The target is a winged helix-turn-helix domain-containing protein from an unclassified Sulfuricurvum, and the binder is a nanobody whose starting design has no reliable placement on it. Every structure and outcome here is a computer prediction, not a measurement.

Target: MTPTTKRTGMVQTVLEWLKSGREITALEAARMWDELNLRNKISILRADGWPIHSREEKHNGKVFKVYFLDGCKNA

Starting nanobody: QVQLVESGGGLAQAGGSLRLSCAASGRTSSITSYAWFRQPPGKEREFVAAGIIKYNVTYYADSVKGRFTISRDNAKNTVYLQMNSLKPEDTAVYYCAALALSKGSSNDYWDYWGQGTQVTVSS

Modelled complex:
């Protein structure tokens, strides 16, 4: 039986950020946490059942994915 | 394939309670999470509550925290929404939704939806 709480470190950091109603991009994860593979952490969370969705935004002519947890919002 | 069927809607007085049920059938073993959404009259559909099966974790929209509780009976493949302290603004069609592992983590939306059940709260 797989332990239900074995997500620690960066995966948990990303999860807590999203649960607080905040959004995240790959650039922000790199800047804030030196996390260069945000997509991998998102994939792990999605596989665990977290309904993390994405949208595209432009900044300075570049297109970025913005990840967020459904049902949470910045307040 | 998964089918979701909601029930338990109806008319309630402000301050009252209702319990909604969402029965899942089909290949339900692939489901990783459940949610309730609602669509008030003339408004866009909005998130109400979700449950993550693997961790038995729930979370709620701010507007329903402390009043609504999502729960699940695994043996019956049924998800519930207990709605207490109902307000007229809770009037909406309530939808059950499910997210399945086999639909992939790259999908940007819930995989399965029920038909909805009407909840009307009078003042």
């Amino acid at each position: 039986m797989t332990p239900t709480t074995k997500r620690t470190g960066m995966v948990q950091t990303v999860l807590e950020w999203l649960k607080s109603g905040r959004e995240i991009t790959a650039l922000e994860a790199a800047r804030m946490w030196d996390e260069l593979n945000l997509r991998n952490k998102i994939s792990i969370l999605r596989a665990d059942g977290w309904p993390i969705h994405s949208r595209e935004e432009k900044h300075n002519g570049k297109v970025f994915k913005v990840y967020f947890l459904d049902g949470c919002k910045n307040a | 394939q998964v089918q979701l069927v909601e029930s338990g809607g109806g008319l309630a007085q402000a301050g009252g309670s209702l319990r909604l049920s969402c029965a899942a059938s089909g290949r339900t073993s692939s489901i990783t999470s459940y949610a309730w959404f609602r669509q008030p009259p003339g408004k866009e559909r909005e998130f109400v509550a979700a449950g993550i099966i693997k961790y038995n974790v729930t979370y709620y929209a701010d507007s329903v925290k402390g009043r609504f509780t999502i729960s699940r009976d695994n043996a019956k493949n049924t998800v519930y929404l207990q709605m207490n302290s109902l307000k007229p603004e809770d009037t909406a069609v309530y939808y059950c939704a499910a997210l399945a592992l086999s639909k992939g983590s790259s999908n940007d939306y819930w995989d399965y939806w029920g038909q909805g059940t009407q909840v009307t709260v009078s003042s």

Numbering is sequential along each chain, not by an antibody scheme. All substitutions are in the nanobody, and each mutant is compared with the template, the best design so far.

Q: In CDR3, where contacts are undefined, do N to I at position 107 and D to E at 108 give a stronger or weaker predicted binder?

A: A weaker one. The mutant also lacks a dependable pose, so contacts offer no explanation.

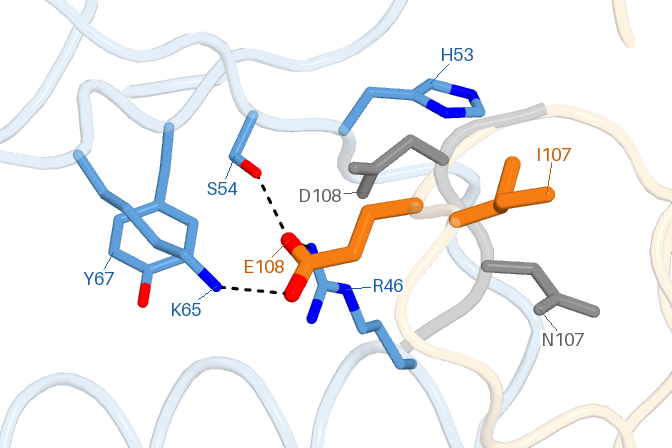
N107I and D108E near target R46, H53 and S54, with old side chains gray, new ones orange and target residues blue. Each close-up shows one of several predicted models, with close polar atoms joined by dashes; the text goes by what most predictions agree on, which may be fewer bonds.

Q: CDR2 has no defined contacts either. Are K to R at position 54 and Y to N at 55 a predicted improvement?

A: No, a step backward. Placement stays uncertain, leaving the cause open.

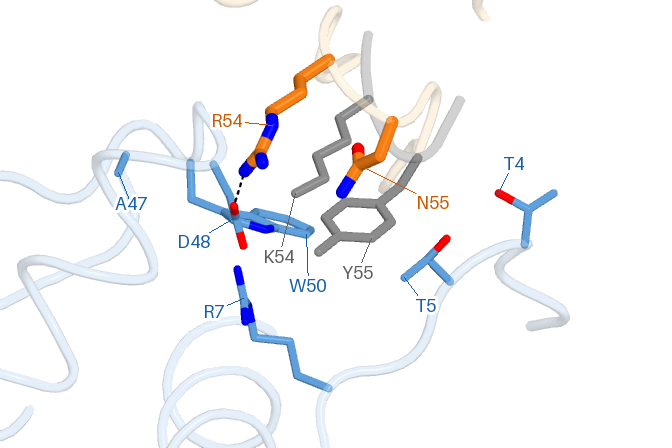
K54R and Y55N near target T5, R7, D48 and W50.

Q: In the still unplaced CDR3, are N to D at position 107 and Y to R at 109 predicted to be beneficial, detrimental or neutral?

A: Beneficial, and this mutant becomes the template. A credible pose appears, with D107 grazing target R46, I52 and H53, and R109 grazing H53. Such light contacts hardly explain the gain, and neither substitution can be credited alone.

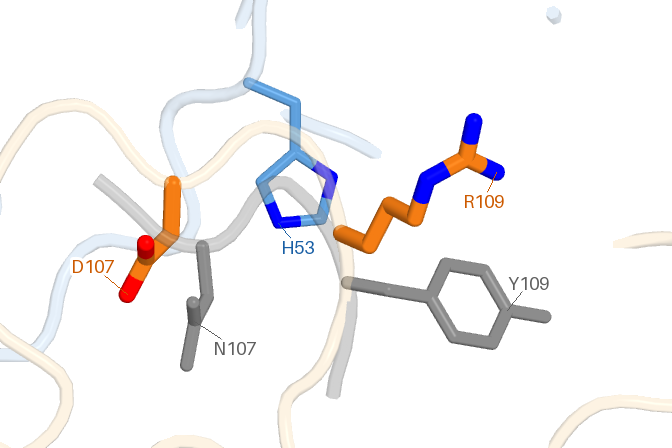
N107D and Y109R beside target H53.

Q: K54 forms a salt bridge with target D48, while D107 brushes target R46, I52 and H53. Is predicted binding gained or reduced with K to N at position 54 and D to E at 107?

A: Greatly reduced, and the pose becomes unreliable. Neutral asparagine cannot keep the salt bridge, a plausible cause, though E107 may contribute.

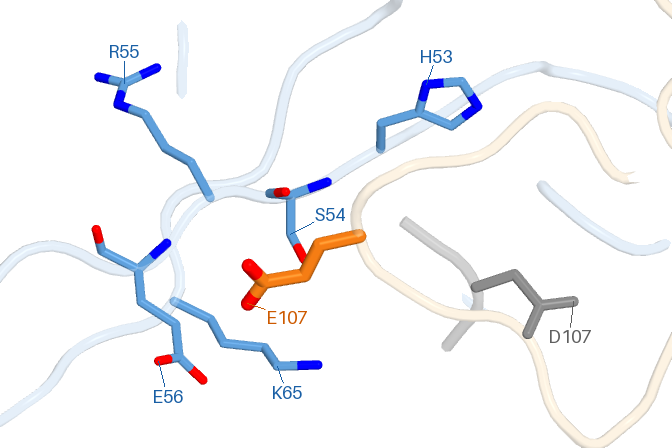
D107E laid onto the template's pose, near target H53, S54 and K65.

Q: Y59 in CDR2 lies against target D70, G71 and C72, hydrogen-bonding to D70's backbone; L99 in CDR3 rests on target P51. Do Y to R at position 59 and L to F at 99 strengthen or weaken predicted binding?

A: They weaken it sharply, leaving no settled pose. Arginine may replace the ring poorly against this loop, or phenylalanine may crowd the proline.

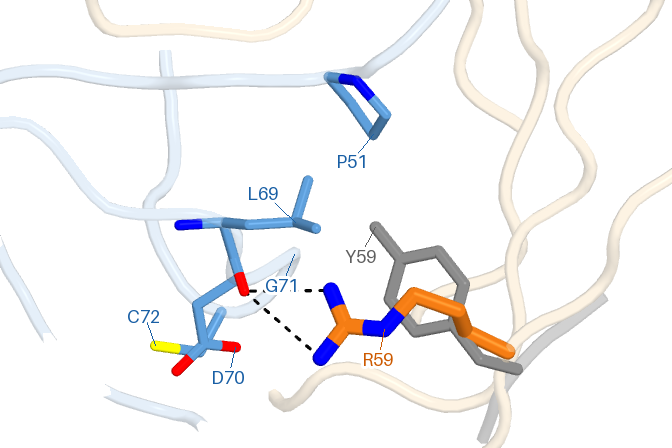
Y59R near target L69, D70, G71 and C72.

Q: T32 in CDR1 just reaches target A47 and G49. Is T to Y at position 32 a predicted improvement?

A: No, a large step backward, with no trustworthy placement. There is probably too little room here for an aromatic ring.

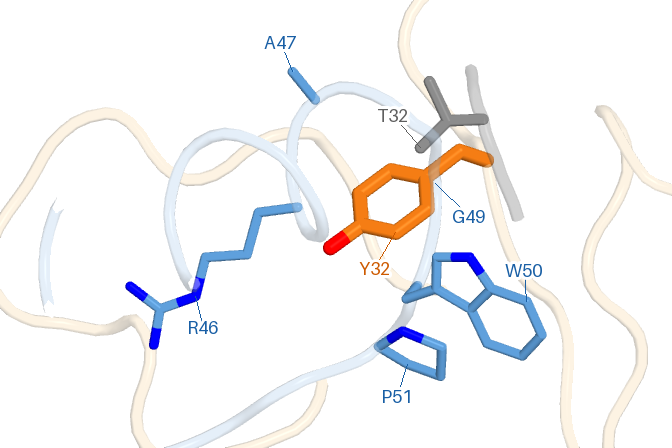
T32Y near target R46, A47 and G49.

Q: Y59 covers the target's D70 to C72 loop, while S106 in CDR3 makes no consistent contact. Which predicted label fits Y to G at position 59 with S to D at 106: beneficial, detrimental or neutral?

A: Strongly detrimental, and the pose dissolves. Glycine removes both ring and hydroxyl. Both mutants lacking Y59 fare badly, suggesting that it matters, although each carries a second substitution.

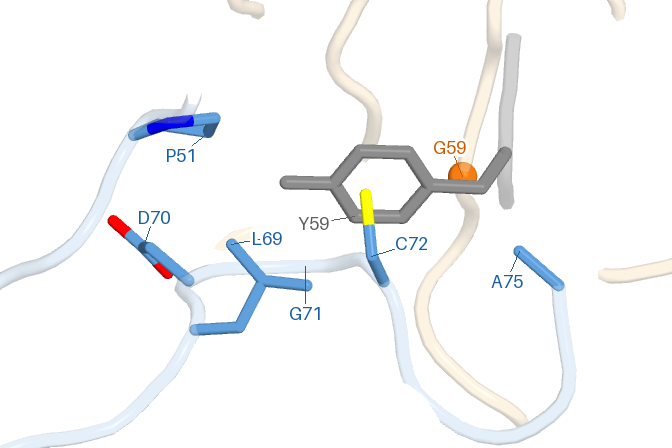
Y59G near target D70, G71 and C72.

Q: In CDR3, L101 leans on target A47 and D108 hydrogen-bonds to target S54. Is predicted binding gained or reduced with L to M at position 101 and D to S at 108?

A: Reduced, with no clear pose. Flexible methionine may fit the alanine less snugly, or serine may miss the hydrogen bond.

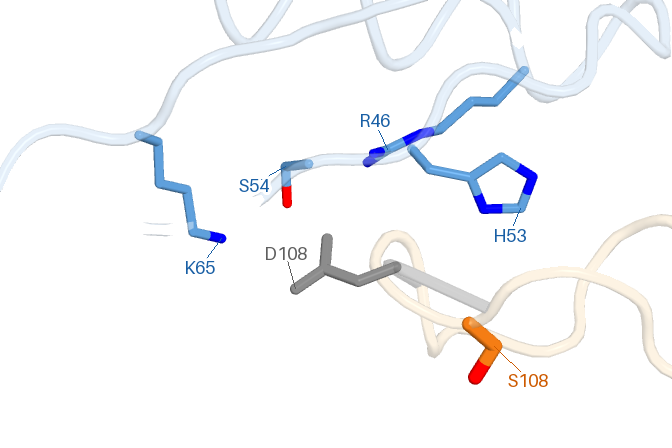
D108S near target R46, H53 and S54.

Q: S106 has no regular partner, and D108 bonds to target S54. Do S to P at position 106 and D to Y at 108 make a stronger or weaker predicted binder?

A: A weaker one, whose placement is uncertain. Proline restricts the backbone and tyrosine adds bulk, so either could distort CDR3.

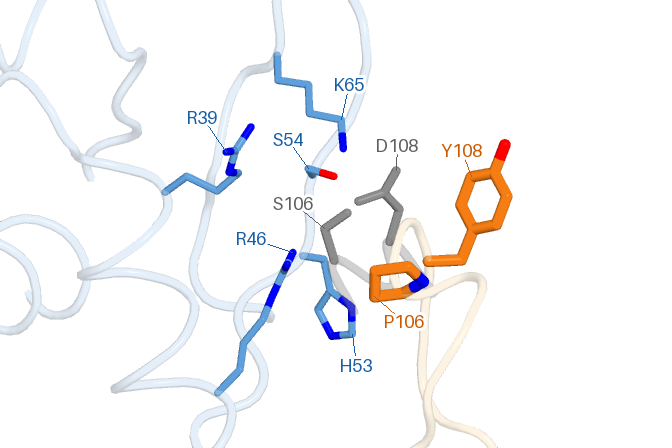
S106P and D108Y near target R46, H53 and S54.

Q: Y55 hydrogen-bonds to target D48 and sits against both D48 and W50. Is Y to N at position 55, on its own, a predicted improvement?

A: No, a step backward, without a dependable pose. Asparagine can form hydrogen bonds but has no ring to lay against the target's tryptophan, so the missing surface probably matters.

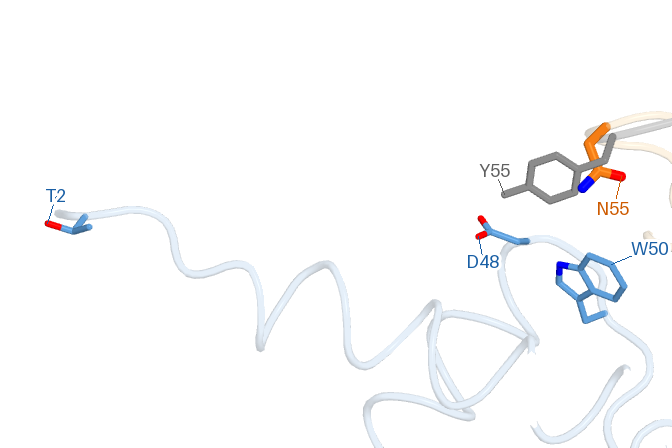
Y55N near target D48 and W50.

Q: D107 lightly touches target R46, I52 and H53. Is D to K at position 107 predicted to be beneficial, detrimental or neutral?

A: Neutral, so the template stays. K107 skims target H53 and S54, and Y59 adds contact with target L69. Tolerance of a charge reversal suggests that this side chain's charge contributes little.

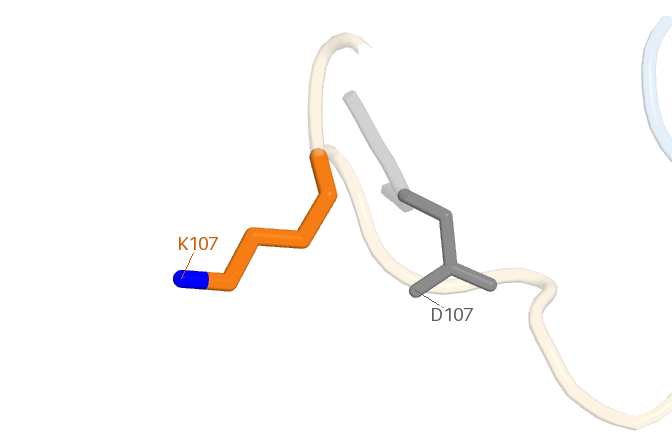
D107K, with no target residue close enough to be drawn.

Q: L99 rests on target P51; W110 in CDR3 covers target P51 and H53 and hydrogen-bonds to target D70. Is predicted binding gained or reduced with L to Q at position 99 and W to F at 110?

A: Reduced, and the pose is no longer credible. Glutamine makes a nonpolar contact polar, while phenylalanine lacks tryptophan's hydrogen-bonding NH. Either could be responsible.

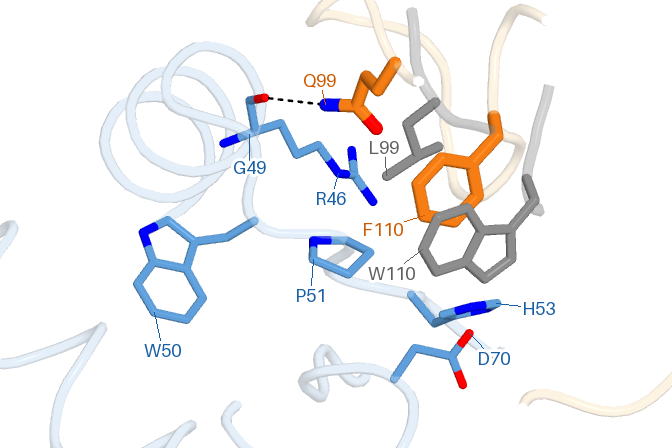
L99Q and W110F near target P51, H53 and D70.

Q: Y55 contacts target W50 and hydrogen-bonds to target D48. Does Y to W at position 55 give a stronger or weaker predicted binder?

A: A stronger one, which becomes the template. W55 keeps those interactions and reaches target L15. Nanobody V57 and Y59 gain contact with target W50, and Y59 with target L69, while W110 leaves target H53. The larger ring probably fills this hydrophobic patch better, consistent with the loss seen for asparagine.

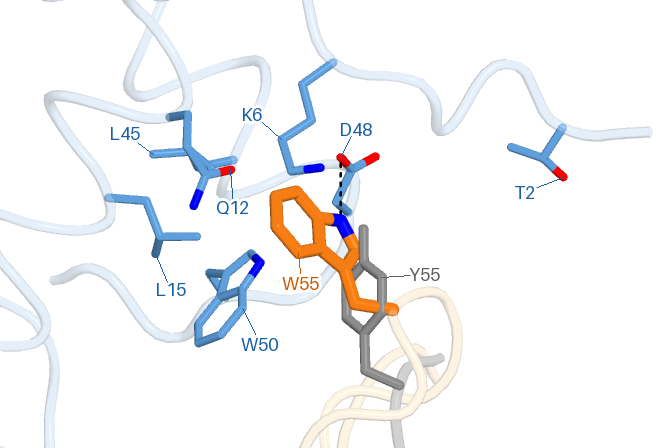
Y55W near target Q12, L15, D48 and W50.

Q: In this template, S106 makes a backbone hydrogen bond to target R46, and D108 only brushes target H53 and S54. Are S to T at position 106 and D to G at 108 a predicted improvement?

A: Yes, a large one, and both carry into the new template. T106 keeps the bond, while G108 and D107 add backbone hydrogen bonds to target H53 and R46, respectively. R109 settles onto target H53, and L99 shifts from target P51 to G49. Glycine may let CDR3 approach the target's strand more closely, though threonine's share cannot be separated.

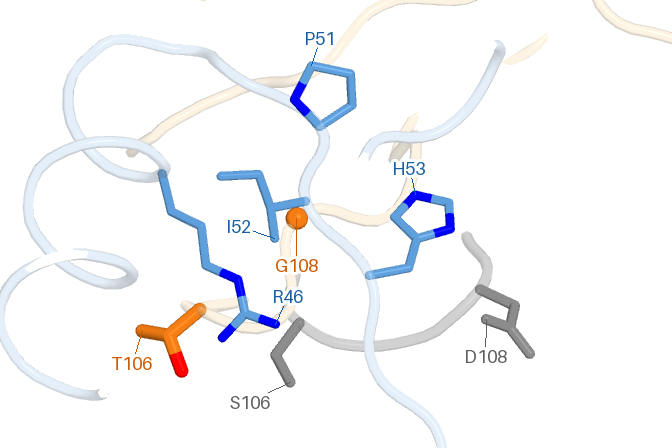
S106T and D108G near target R46, I52 and H53, with the earlier binder laid onto the mutant's pose.

Q: S33 in CDR1 nestles against target G49 and hydrogen-bonds to its backbone. Is S to R at position 33 predicted to be beneficial, detrimental or neutral?

A: Strongly detrimental, with no reliable pose. Serine suits a close approach to glycine, where arginine probably cannot fit.

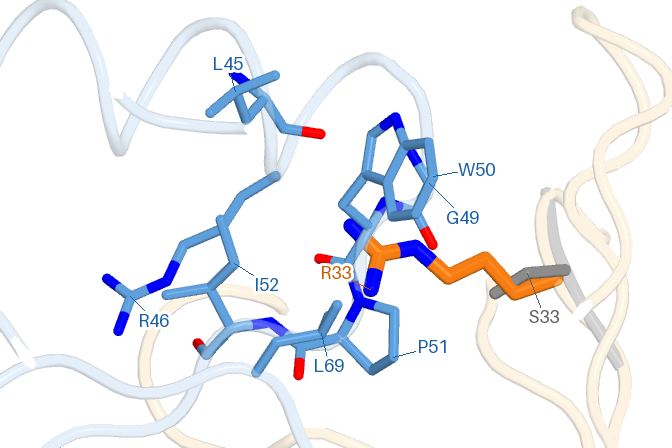
S33R laid onto the template's pose, near target G49, W50 and P51.

Q: K54 salt-bridges to target D48, makes a backbone hydrogen bond to target T5 and lies near the positive target R7; L99 touches target G49. Is predicted binding gained or reduced with K to R at position 54 and L to V at 99?

A: Greatly reduced, and placement becomes doubtful. Arginine keeps the charge, but its broader tip may sit poorly near target R7; alternatively, valine may fall short of G49.

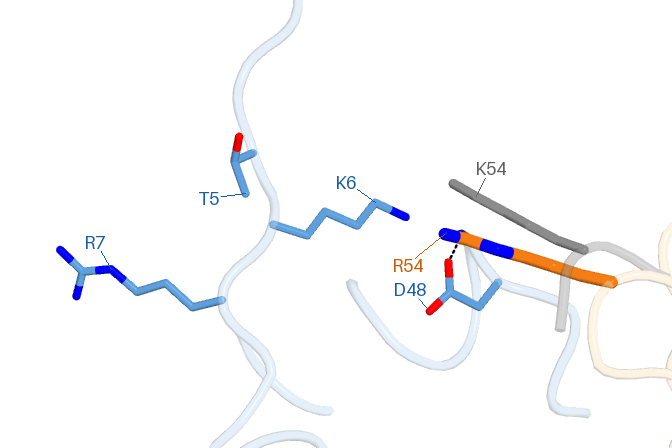
K54R near target T5, R7 and D48.

Q: G108 makes a backbone hydrogen bond to target H53; R109 lies on that histidine and bonds to the backbone of target S54. Do G to F at position 108 and R to L at 109 strengthen or weaken predicted binding?

A: They weaken it greatly. F108 meets target R46 and L109 still touches H53, but both hydrogen bonds disappear. L99 returns from target G49 to P51, S33 loses its packing against G49, and W55 leaves target Q12. Nonpolar contact apparently cannot replace the polar fit along this strand.

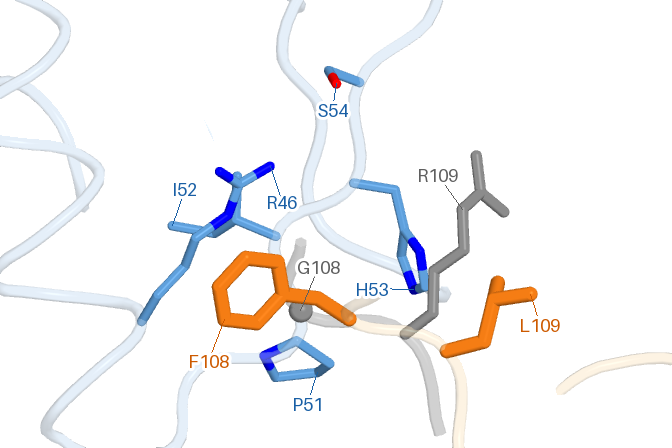
G108F and R109L near target R46, H53 and S54.

The best design carries Y55W, S106T, N107D, D108G and Y109R. It has a confidently modelled interface and is predicted to bind far better than the start.

Final nanobody: QVQLVESGGGLAQAGGSLRLSCAASGRTSSITSYAWFRQPPGKEREFVAAGIIKWNVTYYADSVKGRFTISRDNAKNTVYLQMNSLKPEDTAVYYCAALALSKGSTDGRWDYWGQGTQVTVSS

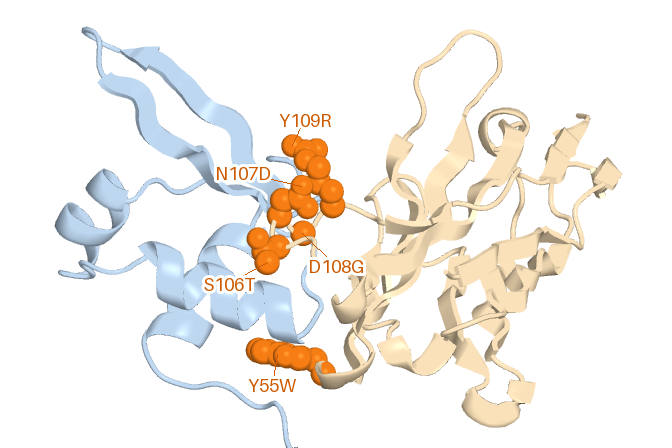
The whole final complex, with the target pale blue, the nanobody pale orange and side chains that differ from the start as orange spheres.

Against this target, the predictions favor a large aromatic at nanobody position 55, preferably tryptophan, covering target L15, D48 and W50. They favor small residues at 32 and 33 near target G49, and a CDR3 whose backbone at 106 to 108 hydrogen-bonds to target R46 and H53, with threonine at 106, glycine at 108 and arginine at 109. Position 107 accepts either charge in the template where that is tested.

Evidence from paired substitutions, which is less certain, supports keeping K54 for target D48, Y59 for the target's L69 to C72 loop, leucines at 99 and 101 for target G49 and A47, and W110 for target P51 and D70. The predictions argue against bulk at 32, 33 and probably 108, against losing the ring at 55, and against trading CDR3's hydrogen bonds for hydrophobic contact.